The target, an HTH marR-type domain-containing protein from Sphingomonas: MKMEIEPTGELWNSVSRGSNLNIHAQTLAYARKKYALRRRRSVILSEVADLFHDPAWDILLDLFIAAETNAQISVTSACIASGVPSTTALRTLATMEKRGILKGQSDRDDARRRFVSLSDTMREKMRTLLIPR

The starting design, an 88-residue minibinder: GRITRRELERIAREVIRELLNDPVFDGMNEEEWREEAEQLARYGFDFVRNLGLEEGLSDEDIDAALAVAQREFEIQLRRLERRLRRRQ

Co-folded model of the target and the binder:
Amino acid sequence: MKMEIEPTGELWNSVSRGSNLNIHAQTLAYARKKYALRRRRSVILSEVADLFHDPAWDILLDLFIAAETNAQISVTSACIASGVPSTTALRTLATMEKRGILKGQSDRDDARRRFVSLSDTMREKMRTLLIPR
Amino acid sequence: GRITRRELERIAREVIRELLNDPVFDGMNEEEWREEAEQLARYGFDFVRNLGLEEGLSDEDIDAALAVAQREFEIQLRRLERRLRRRQ
């Protein structure tokens, strides 16, 4: 049996890693900009702020940023991120889990604390959506 | 800020009651509405648990509020079942 030695890939590895890291950093920065705009919108356009709500998008955006930064989002925090009343937010989370968009899990440090995170498939879809074009 | 055990118990009861008192169930078949009610209740329990932890309540106080939530779930599940039978 012959071992295949990977090609010397300093250049292609460097370009591939640099391009990949650059696009991931740009995507996260774009996601953070969208998050910041959402927050500023409610302050600056206060007269119509209560008319702006898309709880599924607000939850997806928060969960994506958390996934890319290796942070955990509690059920309570996700409800706050949605911008709607708690029970409406809870129904949205339950629907998203039933559709395989997100999953619940226990905290790594405290098994009683419950968190929600994007499924791997939805994380990749969000990354594709948020790539700057 | 901080909430007391009594306030968490009230929140637990209200969250479960509101989640199960929803017109969304009216269009569901027998198997669907039970599964939906159980899933919503689990999210309600998680919300109460996480809120209690974030507010610094003791494990005993949080468990008491979760017991209130469980009791309310049982009450509301029976009410929901009766409501859906009237529509048949």

The site is largely helical. Target residues Val75, Thr76, Cys79, Leu90, Leu93 and Ala94 offer surface to pack against, with the charged Arg91, Glu97, Lys98 and Arg112 to Arg114 around them. The binder meets it mainly with its first and third helices. None of these binders has been made or tested, so every structure and outcome is a prediction.

Each trial makes one substitution in the baseline, the best design so far. The first is Asn50→Asp in the third helix, where the asparagine hydrogen bonds to the backbone of target Arg114. It is predicted to boost binding and joins the baseline. The aspartate bonds instead to the backbone of target Val75 and Thr76, and rests against Thr76 as binder Glu54 stops doing so. A short, negative side chain probably suits these backbone NH groups and the arginines nearby.

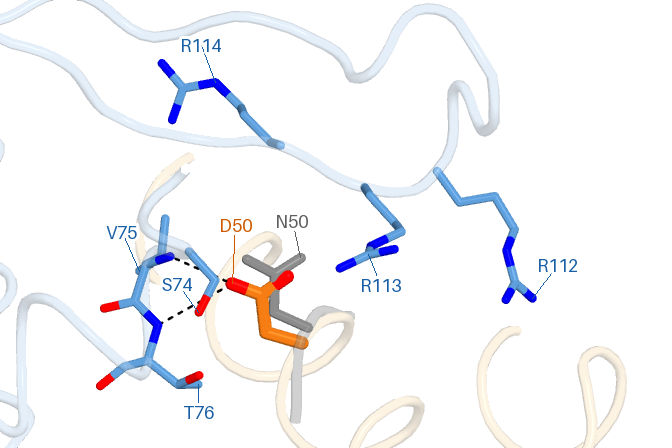
Asn50→Asp near target Val75, Thr76 and Arg114, with the old side chain gray, the new one orange and target residues blue. The close-ups each come from a single predicted structure, whose polar contacts are dashed; the text goes by what most predictions agree on, which may be fewer bonds.

Glu14→Arg changes a first-helix residue with no lasting target contact. It is predicted to be neutral. The arginine finds no partner either, which likely makes the charge reversal harmless.

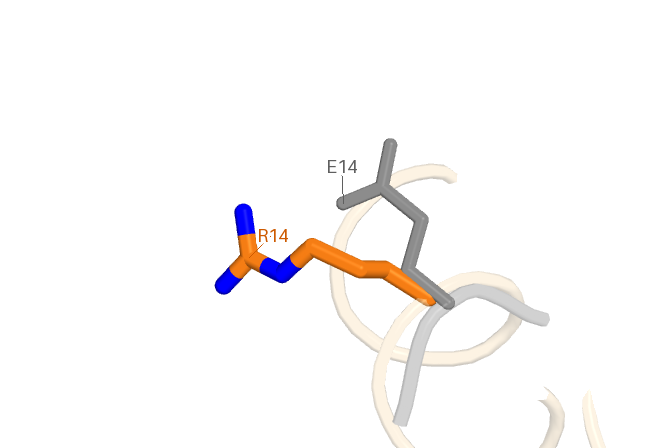
Glu14→Arg, with no target residue close enough to draw.

One turn along, Glu18→Asp shortens a residue that packs against target Thr87 and hydrogen bonds to it, with a backbone hydrogen bond to Arg91 as well. Predicted binding is about the same. Aspartate keeps all this and adds a salt bridge to Arg91, apparently worth little.

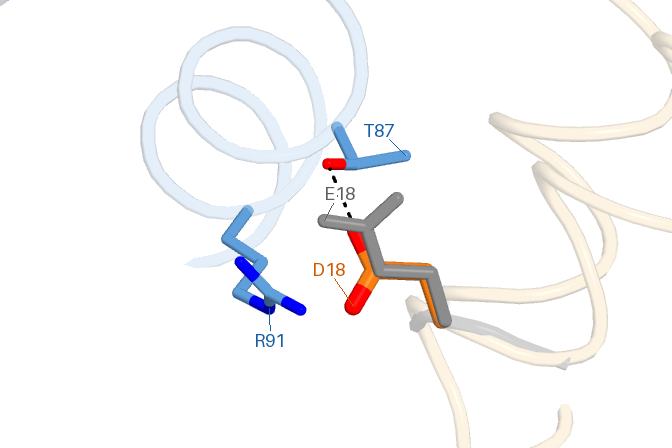
Glu18→Asp beside target Thr87 and Arg91.

Asp50→Phe replaces the side chain bonded to the backbone of target Val75 and Thr76. The result is expected to be a weaker binder. The ring lies against target Ser74, Arg113, Arg114 and Phe115, but it cannot make those hydrogen bonds, and the packing seems a poor substitute.

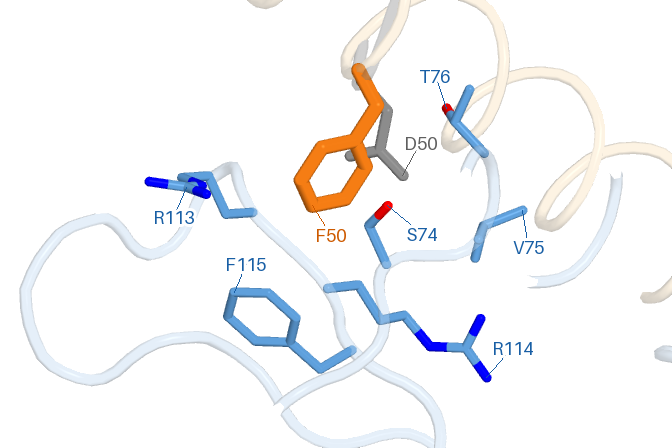
Asp50→Phe among target Ser74, Thr76, Arg113 and Phe115.

Further along the third helix, Leu53→Asn alters a residue lying against target Arg112. The substitution is predicted to be neutral. Asparagine makes no persistent contact, suggesting that the leucine's contact adds little.

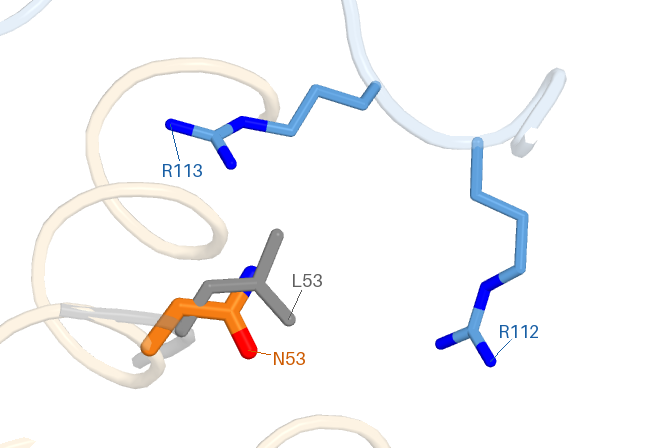
Leu53→Asn near target Arg112 and Arg113.

Gln39→Gly removes a third-helix side chain that touches target Ala94 and hydrogen bonds to its backbone. No real change in binding is predicted. Glycine loses both interactions, so the glutamine is probably contributing little overall.

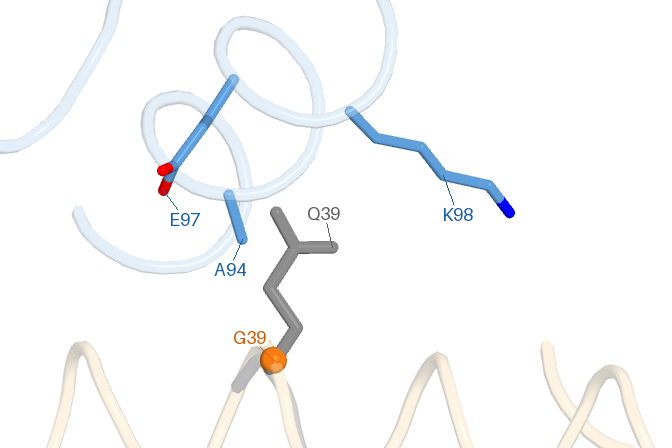
Gln39→Gly near target Ala94, Glu97 and Lys98.

Glu54→Lys reverses the charge of a residue hydrogen bonded to target Thr76. This is also predicted to be neutral. Lysine bonds to target Ser74, Thr76 and Ser77, while binder Asp50 gains bonds to Ser74 and Thr76 and loses its bond to the Val75 backbone. Hydroxyls can both donate and accept hydrogen bonds, which may let either charge fit.

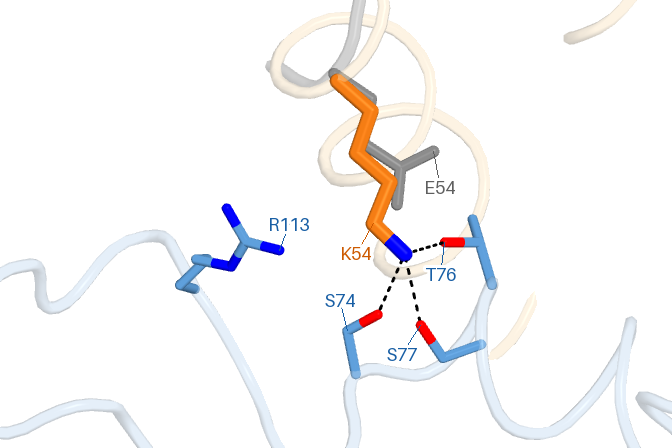
Glu54→Lys beside target Ser74, Thr76 and Ser77.

Leu40→Ile reshapes a third-helix side chain that sits against target Arg91 and Ala94. Binding is expected to stay much as it is. Isoleucine only grazes Ala94, and binder Gln39 stops packing there too, so close packing at this spot seems optional.

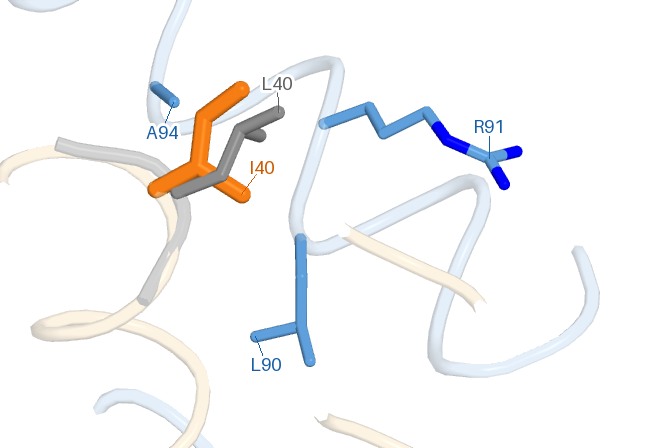
Leu40→Ile near target Leu90, Arg91 and Ala94.

In the loop after the first helix, Asp22→Ala removes a side chain that lies against target Arg91 and forms a salt bridge with it. The predicted effect is neutral. Alanine scarcely reaches the arginine. Surface salt bridges compete with water, which may explain why this one is not missed.

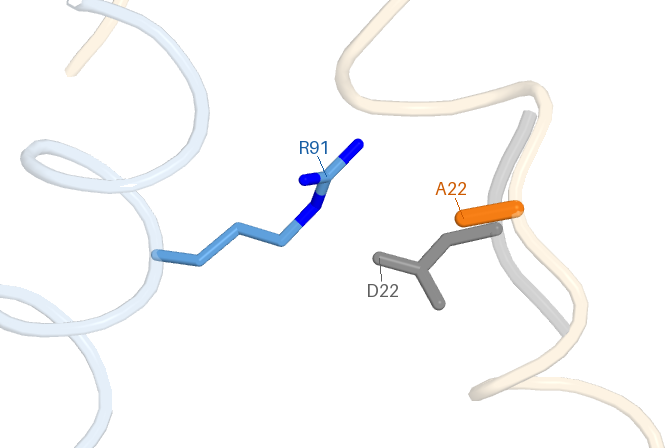
Asp22→Ala beside target Arg91.

Tyr43→Lys changes a third-helix residue whose ring contacts target Val75, Leu90, Leu93, Ala94 and Glu97, and whose hydroxyl bonds to Glu97. It is predicted to be strongly deleterious. Lysine forms a salt bridge with Glu97 and keeps these neighbors except Val75, amid smaller shifts at binder Arg42, Arg49 and Asp50. A thin, charged chain probably fills this hydrophobic patch far less well than a ring.

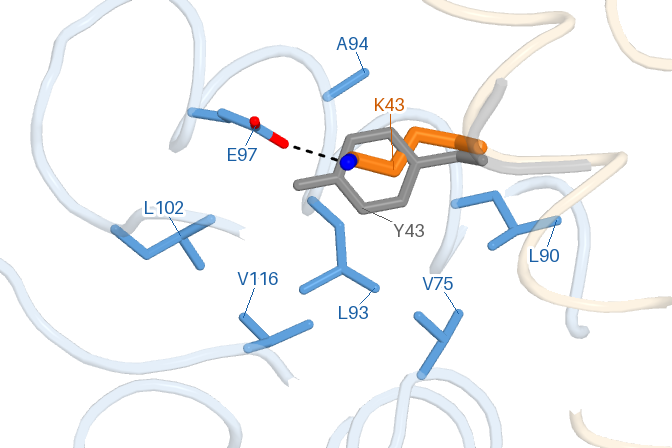
Tyr43→Lys among target Val75, Leu90, Leu93, Ala94 and Glu97.

Glu18→Lys returns to the residue that hydrogen bonds with target Thr87 and Arg91. It is predicted to be neutral. Only the packing on Thr87 survives, so, taken with the aspartate result, the polar contacts here look dispensable.

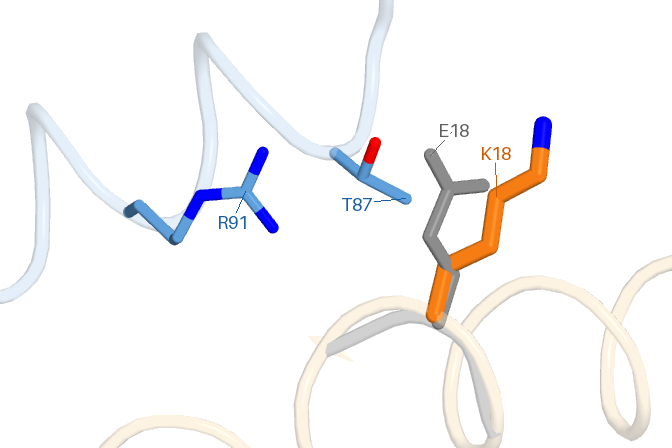
Glu18→Lys beside target Thr87 and Arg91.

Leu53→Ala trims the side chain resting on target Arg112. Predicted binding again holds level. Like asparagine, alanine keeps no regular contact, and the leucine appears unnecessary.

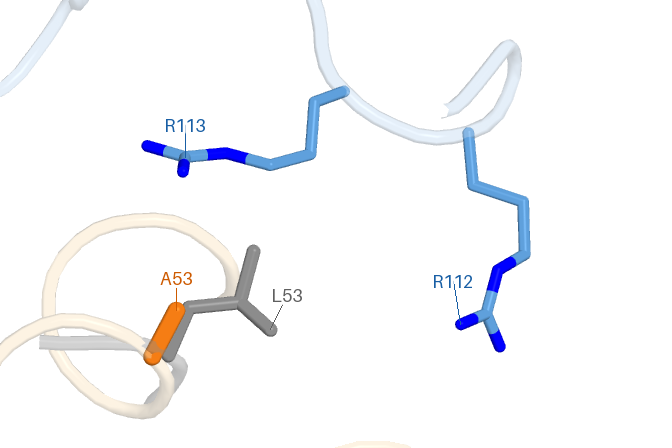
Leu53→Ala near target Arg112 and Arg113.

Asp50→Arg puts a long, positive side chain where aspartate bonds to the backbone of target Val75 and Thr76. It is predicted to diminish binding sharply. The complex can no longer be modelled with confidence, so there are no new contacts to trust. Plausibly, arginine is too large, cannot accept the backbone's hydrogen bonds and is repelled by the target's arginines.

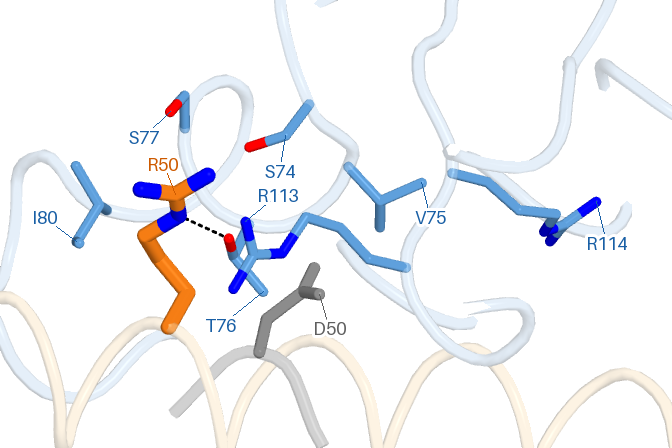
Asp50→Arg near target Val75, Thr76, Arg113 and Arg114.

Leu19→Tyr enlarges a first-helix residue nestled against target Thr87 and Leu90. This design is expected to be a much weaker binder. It too has no reliable modelled placement on the target. The ring may not fit the space that leucine fills, though a single variant cannot settle that.

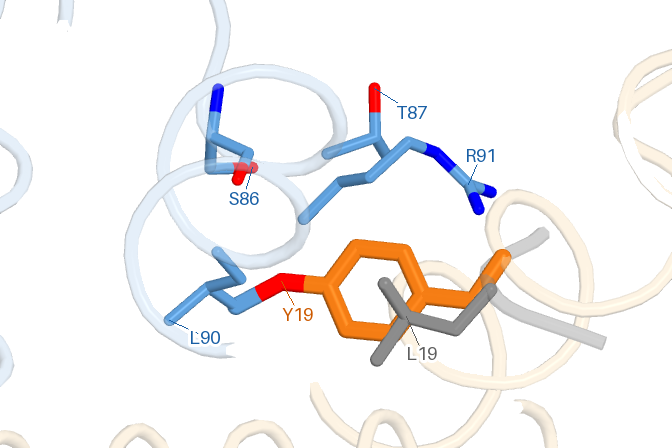
Leu19→Tyr near target Ser86, Thr87, Leu90 and Arg91.

Asp50→His offers a polar ring in place of the carboxylate held by target Val75 and Thr76. It is predicted to be deleterious. Histidine touches target Ser74 and Arg113 and bonds to the Arg114 backbone, while binder Glu54 settles back onto Thr76. This resembles the starting asparagine's arrangement, and suggests that aspartate's particular backbone bonds and charge are what count.

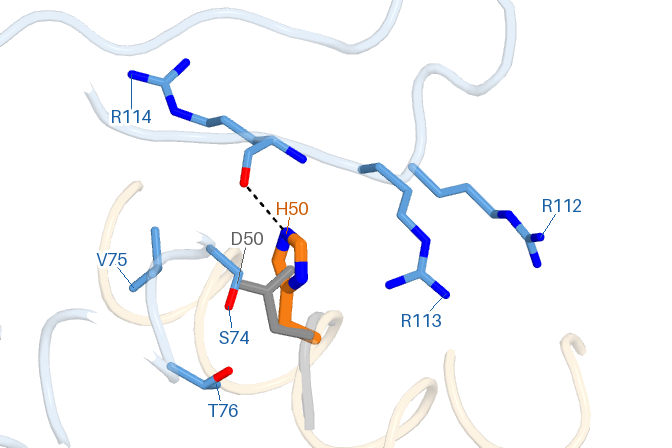
Asp50→His near target Ser74, Thr76, Arg113 and Arg114.

Phe47→Tyr adds a hydroxyl to a third-helix ring packed against target Thr76, Cys79, Ser86 and Leu90. It is predicted to be beneficial and is carried forward with Asp50. Tyrosine touches the same residues and shows no new hydrogen bond to the target, so the contacts do not explain the gain. A hydroxyl may simply sit well in these partly polar surroundings.

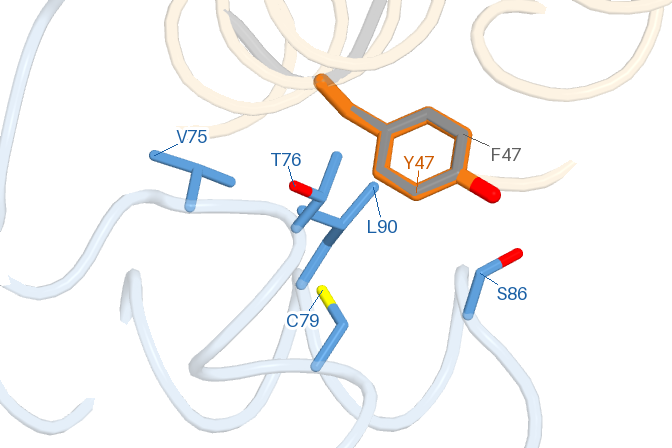
Phe47→Tyr among target Thr76, Cys79, Ser86 and Leu90.

Tyr43→Phe removes the hydroxyl bonded to target Glu97 from the ring spanning Val75, Leu90, Leu93 and Ala94. The predicted effect is neutral. Phenylalanine keeps its neighbors except Val75, which binder Tyr47 now touches, and binder Gln39 picks up a hydrogen bond to Glu97. The ring seems to matter more than the hydroxyl, although these adjustments may help compensate.

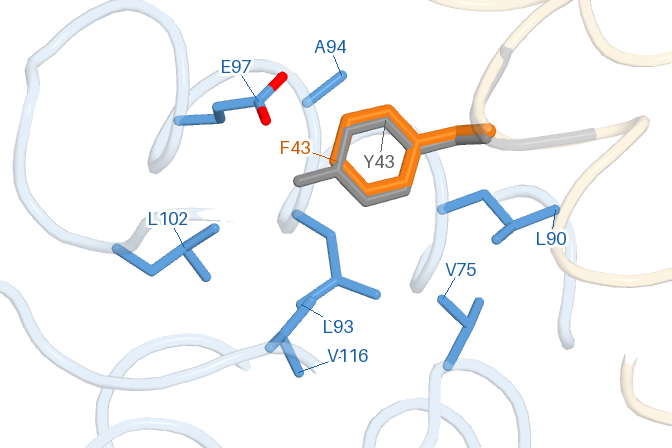
Tyr43→Phe among target Val75, Leu90, Leu93, Ala94 and Glu97.

Tyr43→Asn swaps that same ring, packed on target Leu90 and its neighbors, for a small amide. It is predicted to diminish binding greatly. Asparagine still bonds to target Glu97, and binder Gln39 moves its bond from the Ala94 backbone to Glu97, but the ring's packing is gone. Alongside lysine and phenylalanine, this argues that pairing with Glu97 cannot replace a broad hydrophobic surface.

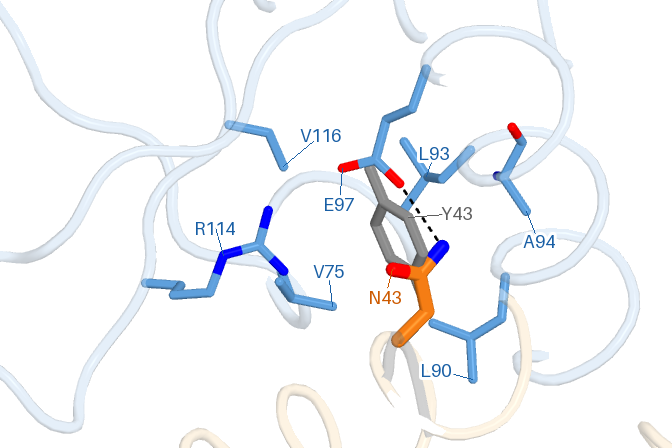
Tyr43→Asn among target Val75, Leu90, Leu93, Ala94 and Glu97.

Gln39→Leu makes a hydrophobic residue of the one that touches target Ala94 and bonds to its backbone. The design is expected to be a stronger binder and becomes the baseline. Leucine gives up the hydrogen bond and keeps the packing. The neutral glycine result already suggested that the bond is expendable, and a nonpolar side chain probably covers the alanine's methyl group more favorably.

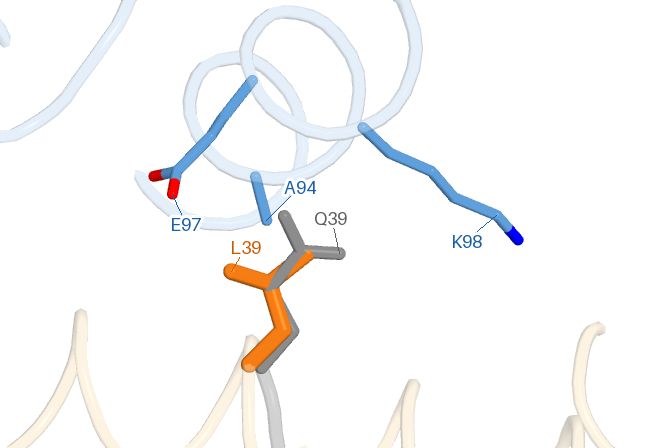
Gln39→Leu near target Ala94, Glu97 and Lys98.

The best design overall combines Asn50→Asp, Phe47→Tyr and Gln39→Leu: GRITRRELERIAREVIRELLNDPVFDGMNEEEWREEAELLARYGFDYVRDLGLEEGLSDEDIDAALAVAQREFEIQLRRLERRLRRRQ

It is predicted to bind far better than the starting design, and its interface is modelled with confidence.

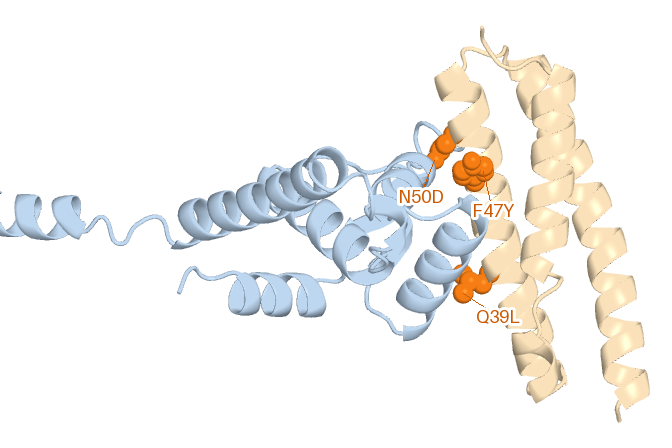
The final complex, with the target pale blue, the binder pale orange and side chains that differ from the start as orange spheres.

What the predictions favor against this target is a row of well-matched side chains along the binder's third helix. Position 43 wants an aromatic ring, tyrosine or phenylalanine, over target Leu90, Leu93 and Ala94. Position 47 prefers tyrosine to phenylalanine beside target Cys79 and Ser86, and position 39 does best with leucine on target Ala94. Position 50 wants aspartate, which meets the backbone of target Val75 and Thr76 and, in the final model, also forms a salt bridge with Arg113. On the first helix, leucine is worth keeping at position 19, against target Thr87 and Leu90.

The predictions count against rings or arginine at binder position 50, lysine or asparagine at 43, and tyrosine at 19. Positions 14, 18, 22, 40, 53 and 54 tolerate the substitutions tried without improving, so adding polar contacts at the margins looks less promising than getting the central packing and backbone hydrogen bonds to fit.